The target is a Cro family DNA-binding transcriptional regulator from Francisella.

Target sequence: MYGKMTQQQLVNLFGKQKKISDVIFRKKSAVSQWGKTGVPADCQRIFYYMTNGKLIPSPDVPYVPIEEIQQLLKDKGVI

Starting binder: SLLSSIPSMSDRELAEAMYLAVLGEAILARRTGDRAALKSRAFRRRYRAVRRLFKKVGLPGSRMEVLDAFI

Computed backbone of the complex, before any changes:
């Protein structure tokens, strides 16, 4: 059960803090601080989408589920 | 390229994932009334990256039109 998205989970998945910072267009120094400060909410949502739902945002972080977006796109006839 | 540095993702997979990320953020911003999120530098950079990736891999403009309607 994923209760909170952590820097360690992102490092485990991407291997290097530099690769994490490249995905979100943030400085590597900002990523290194997440071990203490926590992953920002907007970044958690980005990594939810980038991992196709493998990593889930913390319970207090609002987001639009991938399934809902896919249904929207189907309703619009673009997928 | 920098966008292809994400492990195990092709350019097409990256374009699809980044598209979901940008569209998901735009929908959320609309639902919560957070127009500032749509104008942030980080959001605009990701949006531009999605446009570049769609052109690069040949994904259809009709999907970009859906995204543009939310921003």
């Amino acid at each position: 059960m994923y209760g909170k998205m952590t820097q360690q989970q992102l490092v485990n998945l991407f291997g290097k803090q530099k690769k994490i910072s490249d995905v979100i267009f943030r400085k590597k120094s900002a990523v290194s601080q997440w071990g203490k400060t926590g992953v920002p909410a907007d970044c958690q949502r980005i990594f939810y989408y980038m991992t196709n739902g493998k990593l889930i945002p913390s319970p207090d972080v609002p987001y639009v589920p991938i399934e809902e977006i896919q249904q929207l796109l189907k309703d619009k006839g673009v997928i | 390229s920098l966008l292809s540095s994400i492990p195990s993702m092709s350019d097409r997979e990256l374009a699809e994932a980044m598209y979901l990320a940008v569209l998901g953020e735009a929908i959320l911003a609309r639902r919560t009334g957070d127009r500032a999120a749509l104008k942030s530098r980080a959001f605009r950079r990701r949006y531009r990256a999605v446009r570049r990736l769609f052109k690069k891999v040949g994904l259809p403009g009709s999907r970009m039109e859906v995204l543009d309607a939310f921003i």

All structures and outcomes here come from computed predictions, not from measurements.

## Trial 1: positions 5 and 25

The swaps are p.Ser5Ile and p.Glu25His. The binder's loop residue Ser5 has no steady contact, while Glu25, in helix 1, forms a salt bridge with target Arg45. Relative to the baseline, the starting design, the pair makes an equivalent predicted binder and is not kept. Ile5 meets target Leu13, Thr51 and Lys54, and His25 hydrogen-bonds to target Arg45. The added contacts may only offset the lost charge pair.

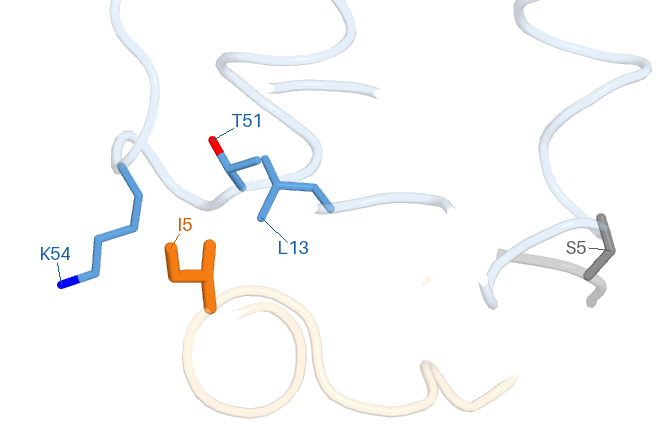
The p.Ser5Ile swap near target Leu13, Thr51 and Lys54, with the old side chain gray, the new one orange and target residues blue. In every panel, a dashed line is a polar contact in that particular model; only those that persist from model to model count as bonds in the text.

## Trial 2: positions 28 and 31

Both p.Leu28Gln and p.Arg31His lie in helix 1, where Leu28 rests on target Arg45 and Pro62, and Arg31 pairs with target Glu68. The variant matches the baseline in predicted binding and is set aside. Gln28 retains only target Arg45, and His31 has no steady partner, suggesting that the salt bridge to Glu68 is dispensable.

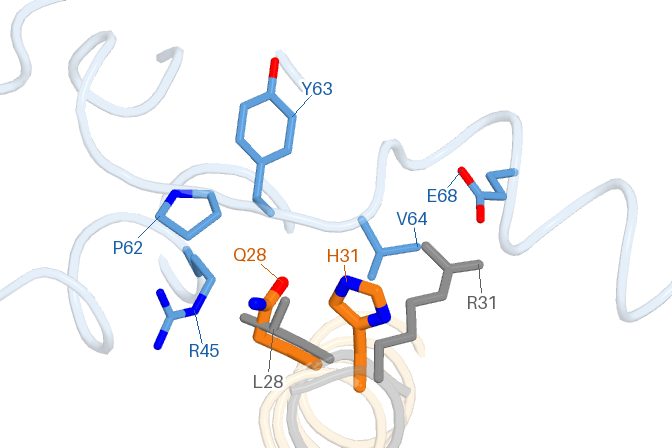
The p.Leu28Gln and p.Arg31His swaps with target Arg45, Pro62 and Glu68.

## Trial 3: positions 3 and 25

Here p.Leu3Arg changes a loop residue with no steady contact, and p.Glu25Tyr replaces the partner of target Arg45. The binder likely ranks alongside the baseline, which stays. Arg3 finds no partner, and Tyr25 lies against target Arg45 without a salt bridge. Contacts with target Phe25 are lost as others form at Met50, Tyr63 and Val64, perhaps an even trade.

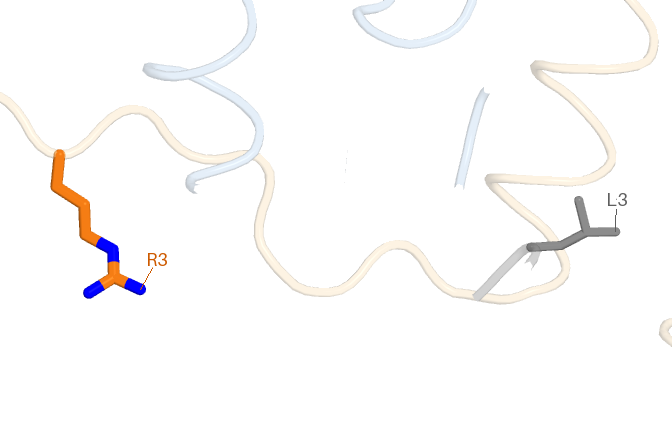
The p.Leu3Arg swap, with no target residue near enough to draw.

## Trial 4: positions 19 and 45

This trial combines p.Tyr19Phe, in helix 1 against target Leu73, with p.Arg45Lys, in helix 3 against target Phe25. The swaps do not alter predicted binding and are dropped. Phe19 still touches target Leu73, so the tyrosine hydroxyl seems unnecessary. Lys45 only grazes target Phe25.

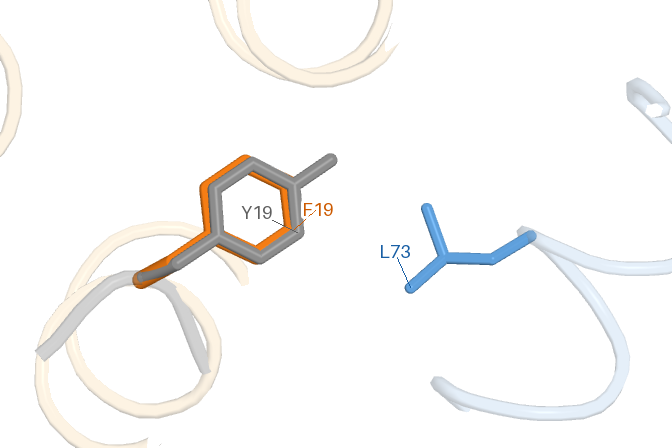
The p.Tyr19Phe swap beside target Leu73.

## Trial 5: positions 6 and 9

The loop receives p.Ile6Pro and p.Met9Phe. Ile6 contacts target Phe14 and Val23, while Met9 just brushes target Met50. The pair leaves predicted binding as is, and the baseline stands. Pro6 retains only target Phe14, but Phe9 settles on target Met50, so one hydrophobic contact may compensate for another.

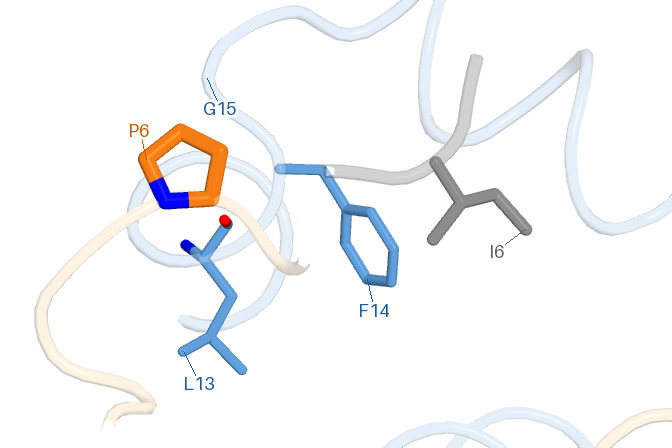
The p.Ile6Pro swap near target Leu13, Phe14 and Gly15.

## Trial 6: positions 5 and 63

The swaps are p.Ser5Asn, at a loop position without steady contact, and p.Arg63Leu, in helix 4 against target Val78 and Ile79. They make a predicted binder equivalent to the baseline and are not kept. Asn5 skims target Leu13 and Phe14, and Leu63 meets target Leu73 and Val78. This nonpolar patch apparently does not need the arginine's charge.

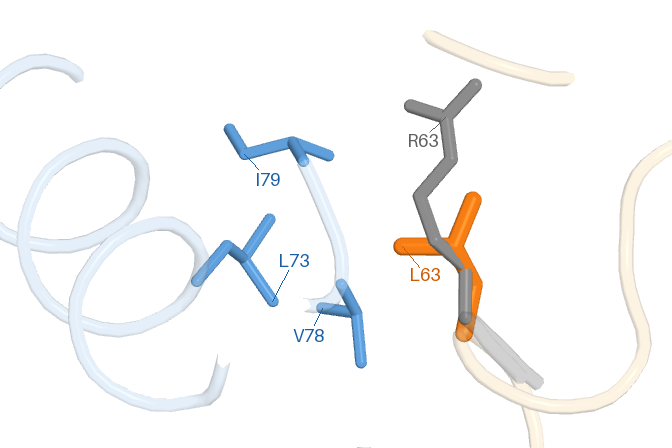
The p.Arg63Leu swap with target Leu73, Val78 and Ile79.

## Trial 7: positions 6 and 45

Here p.Ile6Met replaces the loop residue touching target Phe14 and Val23, and p.Arg45Lys the helix 3 residue touching target Phe25. The variant outperforms the baseline in predicted binding, and both swaps are carried forward. Met6 spans target Phe14 and Met50, while Lys45 rests on target Phe25. A flexible, unbranched methionine may fit this hydrophobic patch better than isoleucine. The lysine brings no evident gain in trial 4, which points toward Met6, but neither swap is tested alone.

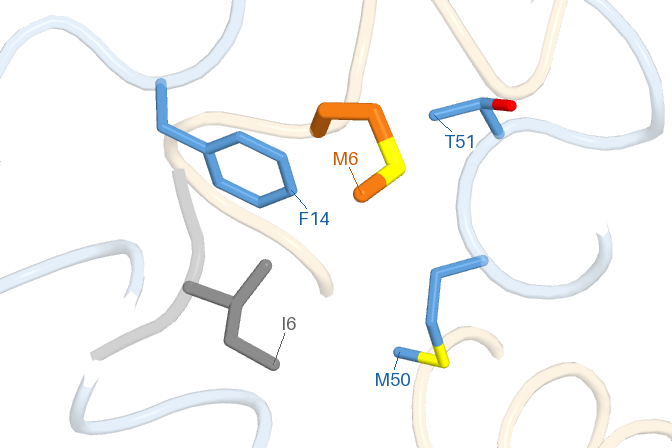
The p.Ile6Met swap with target Phe14, Met50 and Thr51.

## Trial 8: positions 27 and 31

Helix 1 receives p.Ile27Phe and p.Arg31Lys, where Ile27 touches target Val64 and Arg31 pairs with target Glu68. The binder likely ranks alongside the baseline, so neither swap stays. Phe27 extends to target Glu68 and Leu72, and Lys31 preserves the salt bridge. The ring seems to fit without adding anything useful.

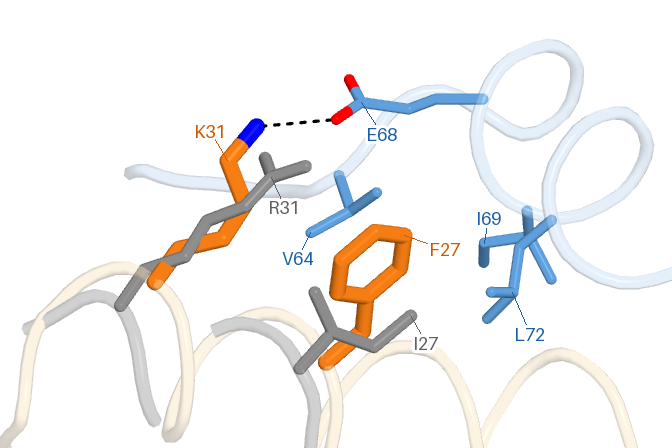
The p.Ile27Phe and p.Arg31Lys swaps with target Val64, Glu68 and Leu72.

## Trial 9: positions 6 and 21

The swaps are p.Met6Trp, at the loop residue on target Phe14 and Met50, and p.Ala21Val, in helix 1 against target Tyr49. They do not alter predicted binding and are dropped. Trp6 adds target Val23 and Phe47, and Val21 adds target Ile46 and Met50. However, binder Lys45, Arg46 and Ala49 all lose target Phe25, which may cancel the gain.

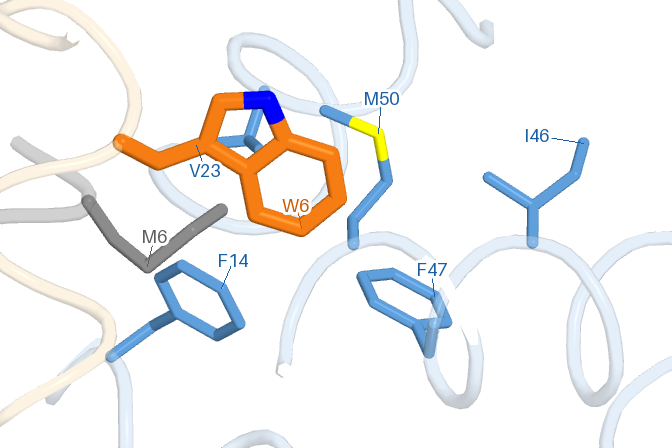
The p.Met6Trp swap among target Phe14, Val23, Phe47 and Met50.

## Trial 10: positions 3 and 20

This trial pairs p.Leu3Trp with p.Leu20Phe. Leu3 now grazes target Leu13, and Leu20, in helix 1, lies against target Tyr49 and Ile69. Predicted binding is left as is, and the baseline stands. Trp3 has no steady partner, while Phe20 also reaches target Ile66, Gln70 and Leu73. The contacts do not explain why this broader packing brings no gain.

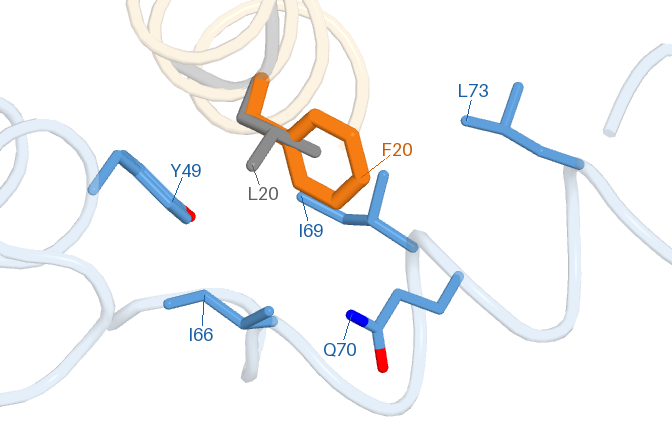
The p.Leu20Phe swap among target Tyr49, Ile66, Ile69, Gln70 and Leu73.

## Trial 11: positions 19 and 46

The swaps are p.Tyr19Gln and p.Arg46Lys. Tyr19 touches target Leu73, while Arg46, in helix 3, rests on target Phe25 and Ile46, near the like-charged Arg26. Relative to the baseline, the pair makes a poorer predicted binder and is discarded. Gln19 still meets target Leu73, but Lys46 loses target Phe25. Polar glutamine may cover leucine less well than a ring does, or lysine may lack arginine's flat packing surface; the trial cannot separate the two.

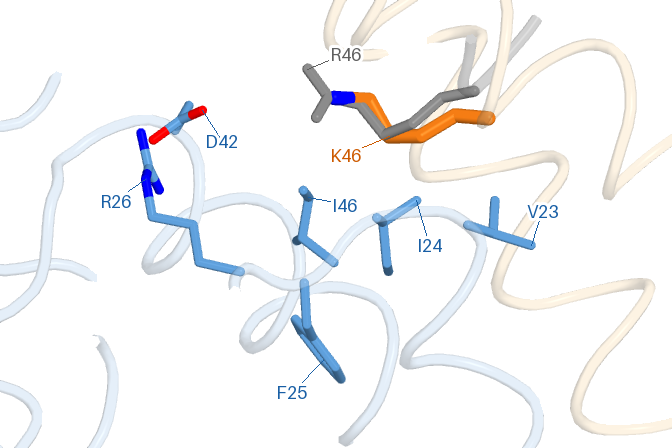
The p.Arg46Lys swap near target Phe25, Arg26 and Ile46.

## Trial 12: positions 49 and 62

Here p.Ala49Leu changes a helix 3 residue on target Phe25, and p.Ser62Ile a helix 4 residue that brushes target Val78. The variant matches the baseline in predicted binding and is not kept. Leu49 stays on target Phe25 and Ile62 packs against target Val78, but binder Val66 loses target Leu73. The extra bulk may simply redistribute packing.

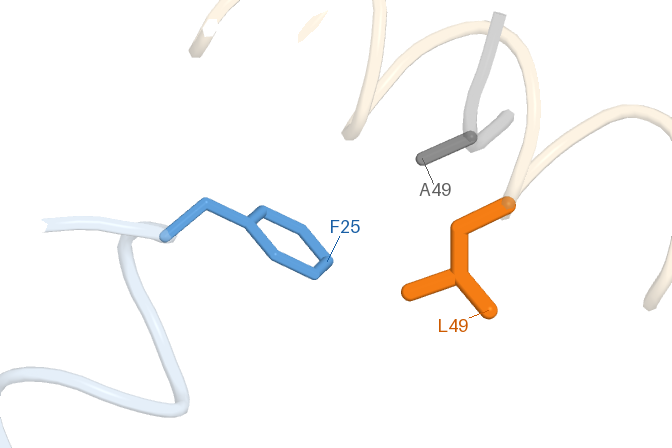
The p.Ala49Leu swap beside target Phe25.

## Trial 13: positions 3 and 23

The swaps are p.Leu3Met, at the loop residue grazing target Leu13, and p.Leu23Phe, in helix 1 against target Ile69 and Leu73. The binder likely ranks alongside the baseline, which stays. Met3 finds target Leu55, and Phe23 adds target Leu72. Leucine probably covers this hydrophobic face well enough already.

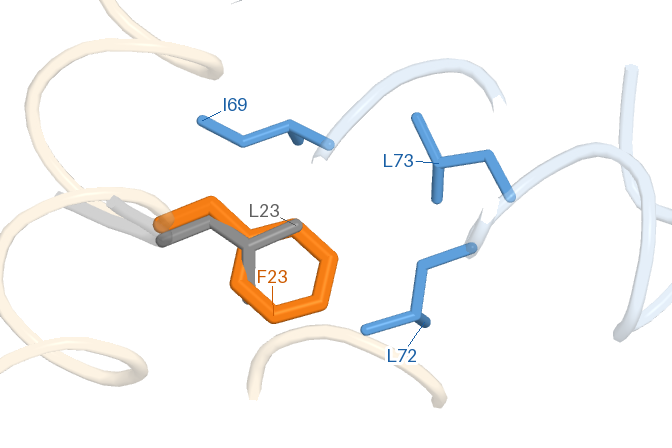
The p.Leu23Phe swap with target Ile69, Leu72 and Leu73.

## Trial 14: positions 7 and 49

This trial combines p.Pro7Gly and p.Ala49Lys. Pro7, in the loop, makes a backbone hydrogen bond to target Lys19, and Ala49 touches target Phe25. The swaps boost predicted binding, and both enter the baseline. Gly7 and Lys49 keep the same partners, while binder Met18 loses target Met50, so the contacts do not explain the gain. Glycine may relax the loop, or lysine may suit an exposed site while laying its carbon chain against the ring.

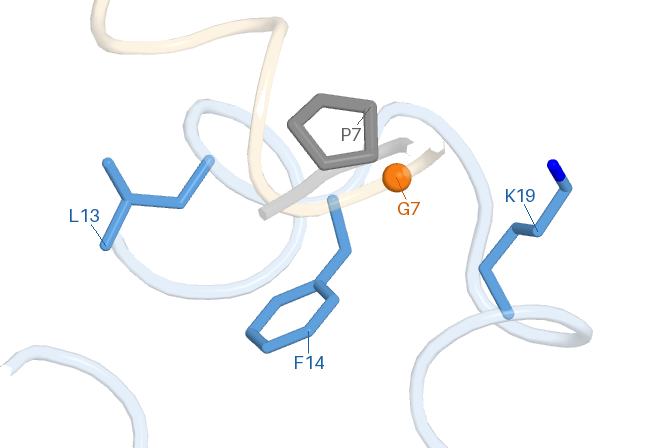
The p.Pro7Gly swap near target Leu13, Phe14 and Lys19.

## Trial 15: positions 18 and 24

Helix 1 receives p.Met18Ile and p.Gly24Gln. Met18 contacts target Phe25, and Gly24 lightly touches target Tyr49, Val64 and Ile69. The pair greatly weakens predicted binding and is discarded. Ile18 adds target Met50, and Gln24 presses against target Arg45, Tyr49, Val64 and Ile69. Binder Glu25 loses its salt bridge, and Gly7 its hydrogen bond. A side chain at position 24 may wedge the helix out of place, although Ile18 could contribute.

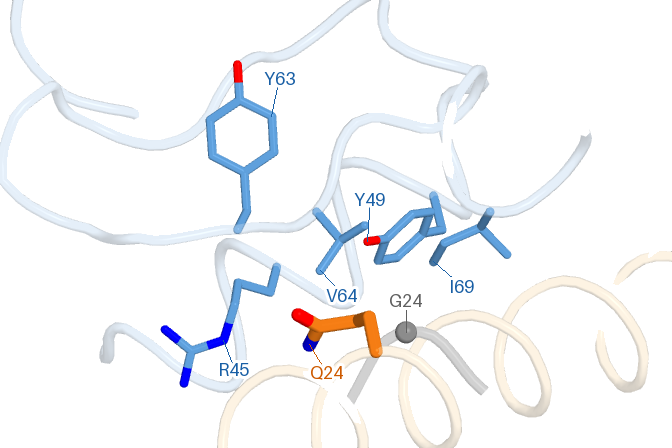
The p.Gly24Gln swap among target Arg45, Tyr49, Val64 and Ile69.

## Trial 16: positions 28 and 63

The swaps are p.Leu28Tyr, against target Arg45 and Pro62, and p.Arg63Gln, against target Val78 and Ile79. They make a better predicted binder than the baseline and are carried forward. Tyr28 keeps leucine's partners and adds target Tyr63 and Val64, while Gln63 retains only target Val78. The broad ring plausibly covers this target loop better, though the benefit could also come from removing a charge beside nonpolar residues.

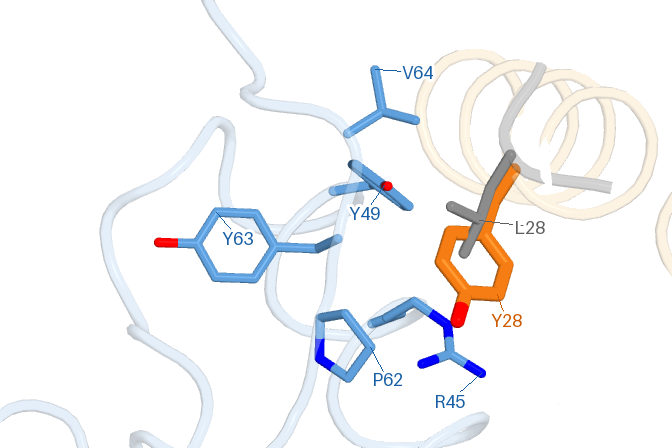
The p.Leu28Tyr swap with target Arg45, Pro62, Tyr63 and Val64.

## Trial 17: positions 6 and 14

Here p.Met6Gln replaces the loop residue now touching target Leu13, Phe14 and Met50, and p.Leu14Ile a helix 1 residue that grazes target Met50. The variant underperforms the baseline in predicted binding and is dropped. Neither new residue has a steady contact. Glutamine resembles methionine in size but is polar, so lost hydrophobic packing at position 6 is the likelier cause, though it is not isolated.

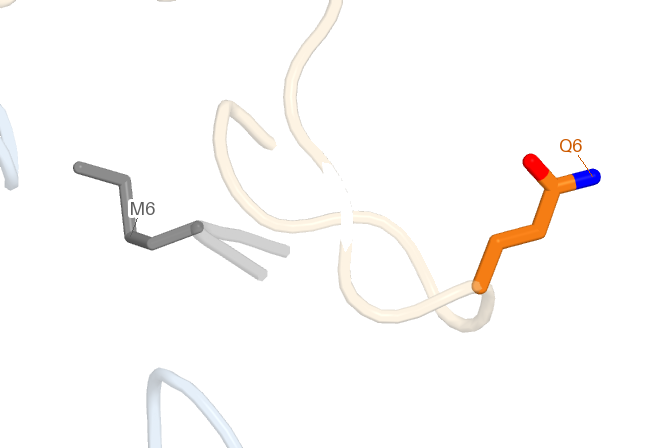
The p.Met6Gln swap, with no target residue near enough to draw.

## Trial 18: positions 24 and 70

The swaps are p.Gly24Leu and p.Phe70Lys. Gly24 brushes target Tyr49 and Ile69, and Phe70, in helix 4, rests on target Leu72. The binder likely ranks far below the baseline, and neither swap is kept. Leu24 packs against target Tyr49, Val64, Ile66 and Ile69, while Lys70 scarcely reaches target Leu72. Large losses accompany both polar and nonpolar replacements of Gly24, suggesting a lack of room, although losing the Phe70 ring may also matter.

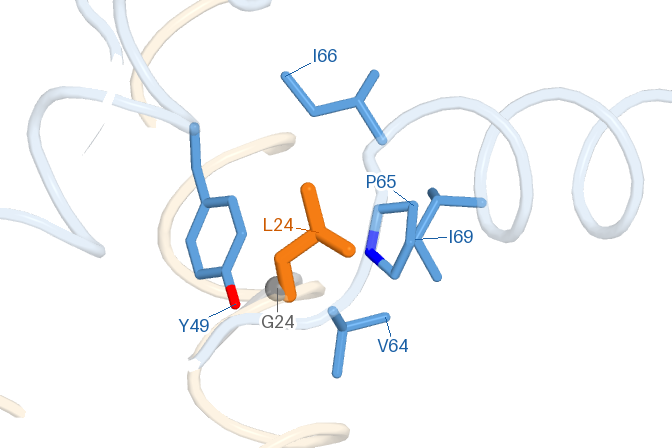
The p.Gly24Leu swap among target Tyr49, Val64, Ile66 and Ile69.

## The final design and what the target favors

The best design comes from trial 16 and carries p.Ile6Met, p.Pro7Gly, p.Leu28Tyr, p.Arg45Lys, p.Ala49Lys and p.Arg63Gln. It is predicted to bind far better than the start, with a confidently modelled interface.

Final binder: SLLSSMGSMSDRELAEAMYLAVLGEAIYARRTGDRAALKSRAFRKRYRKVRRLFKKVGLPGSQMEVLDAFI

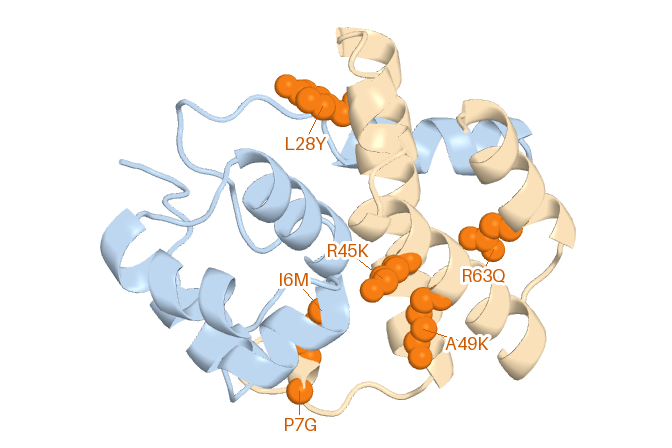
The whole final complex, with the target pale blue, the binder pale orange and side chains that differ from the start as orange spheres.

The predictions favor a largely hydrophobic interface centered on binder helix 1. There, position 19 appears to prefer an aromatic ring against target Leu73, while leucines at 20 and 23 and isoleucine at 27 suffice for target Tyr49, Ile69, Leu73 and Val64. The best design keeps glycine at 24, where the helix runs close to the target, and places tyrosine at 28 across target Arg45 and Pro62 to Val64. The salt bridges from binder Glu25 and Arg31 appear replaceable.

In the binder's loop, the predictions favor a hydrophobic residue such as methionine at 6, against target Leu13, Phe14 and Met50, followed in the best design by glycine. Binder Lys45, Arg46 and Lys49 lay long side chains around target Phe25, with Arg46 also hydrogen-bonding to the backbone of target Ile24. In helix 4, binder Gln63, Val66 and Phe70 cover target Val78, Lys76 and Leu72.

Because every swap is tested in a pair, individual assignments remain inferences. The predictions argue most strongly against bulk at binder position 24, and more tentatively against polar residues at 6, 19 and 70 or replacing Arg46. Enlarging a side chain merely to add contacts usually brings no predicted gain.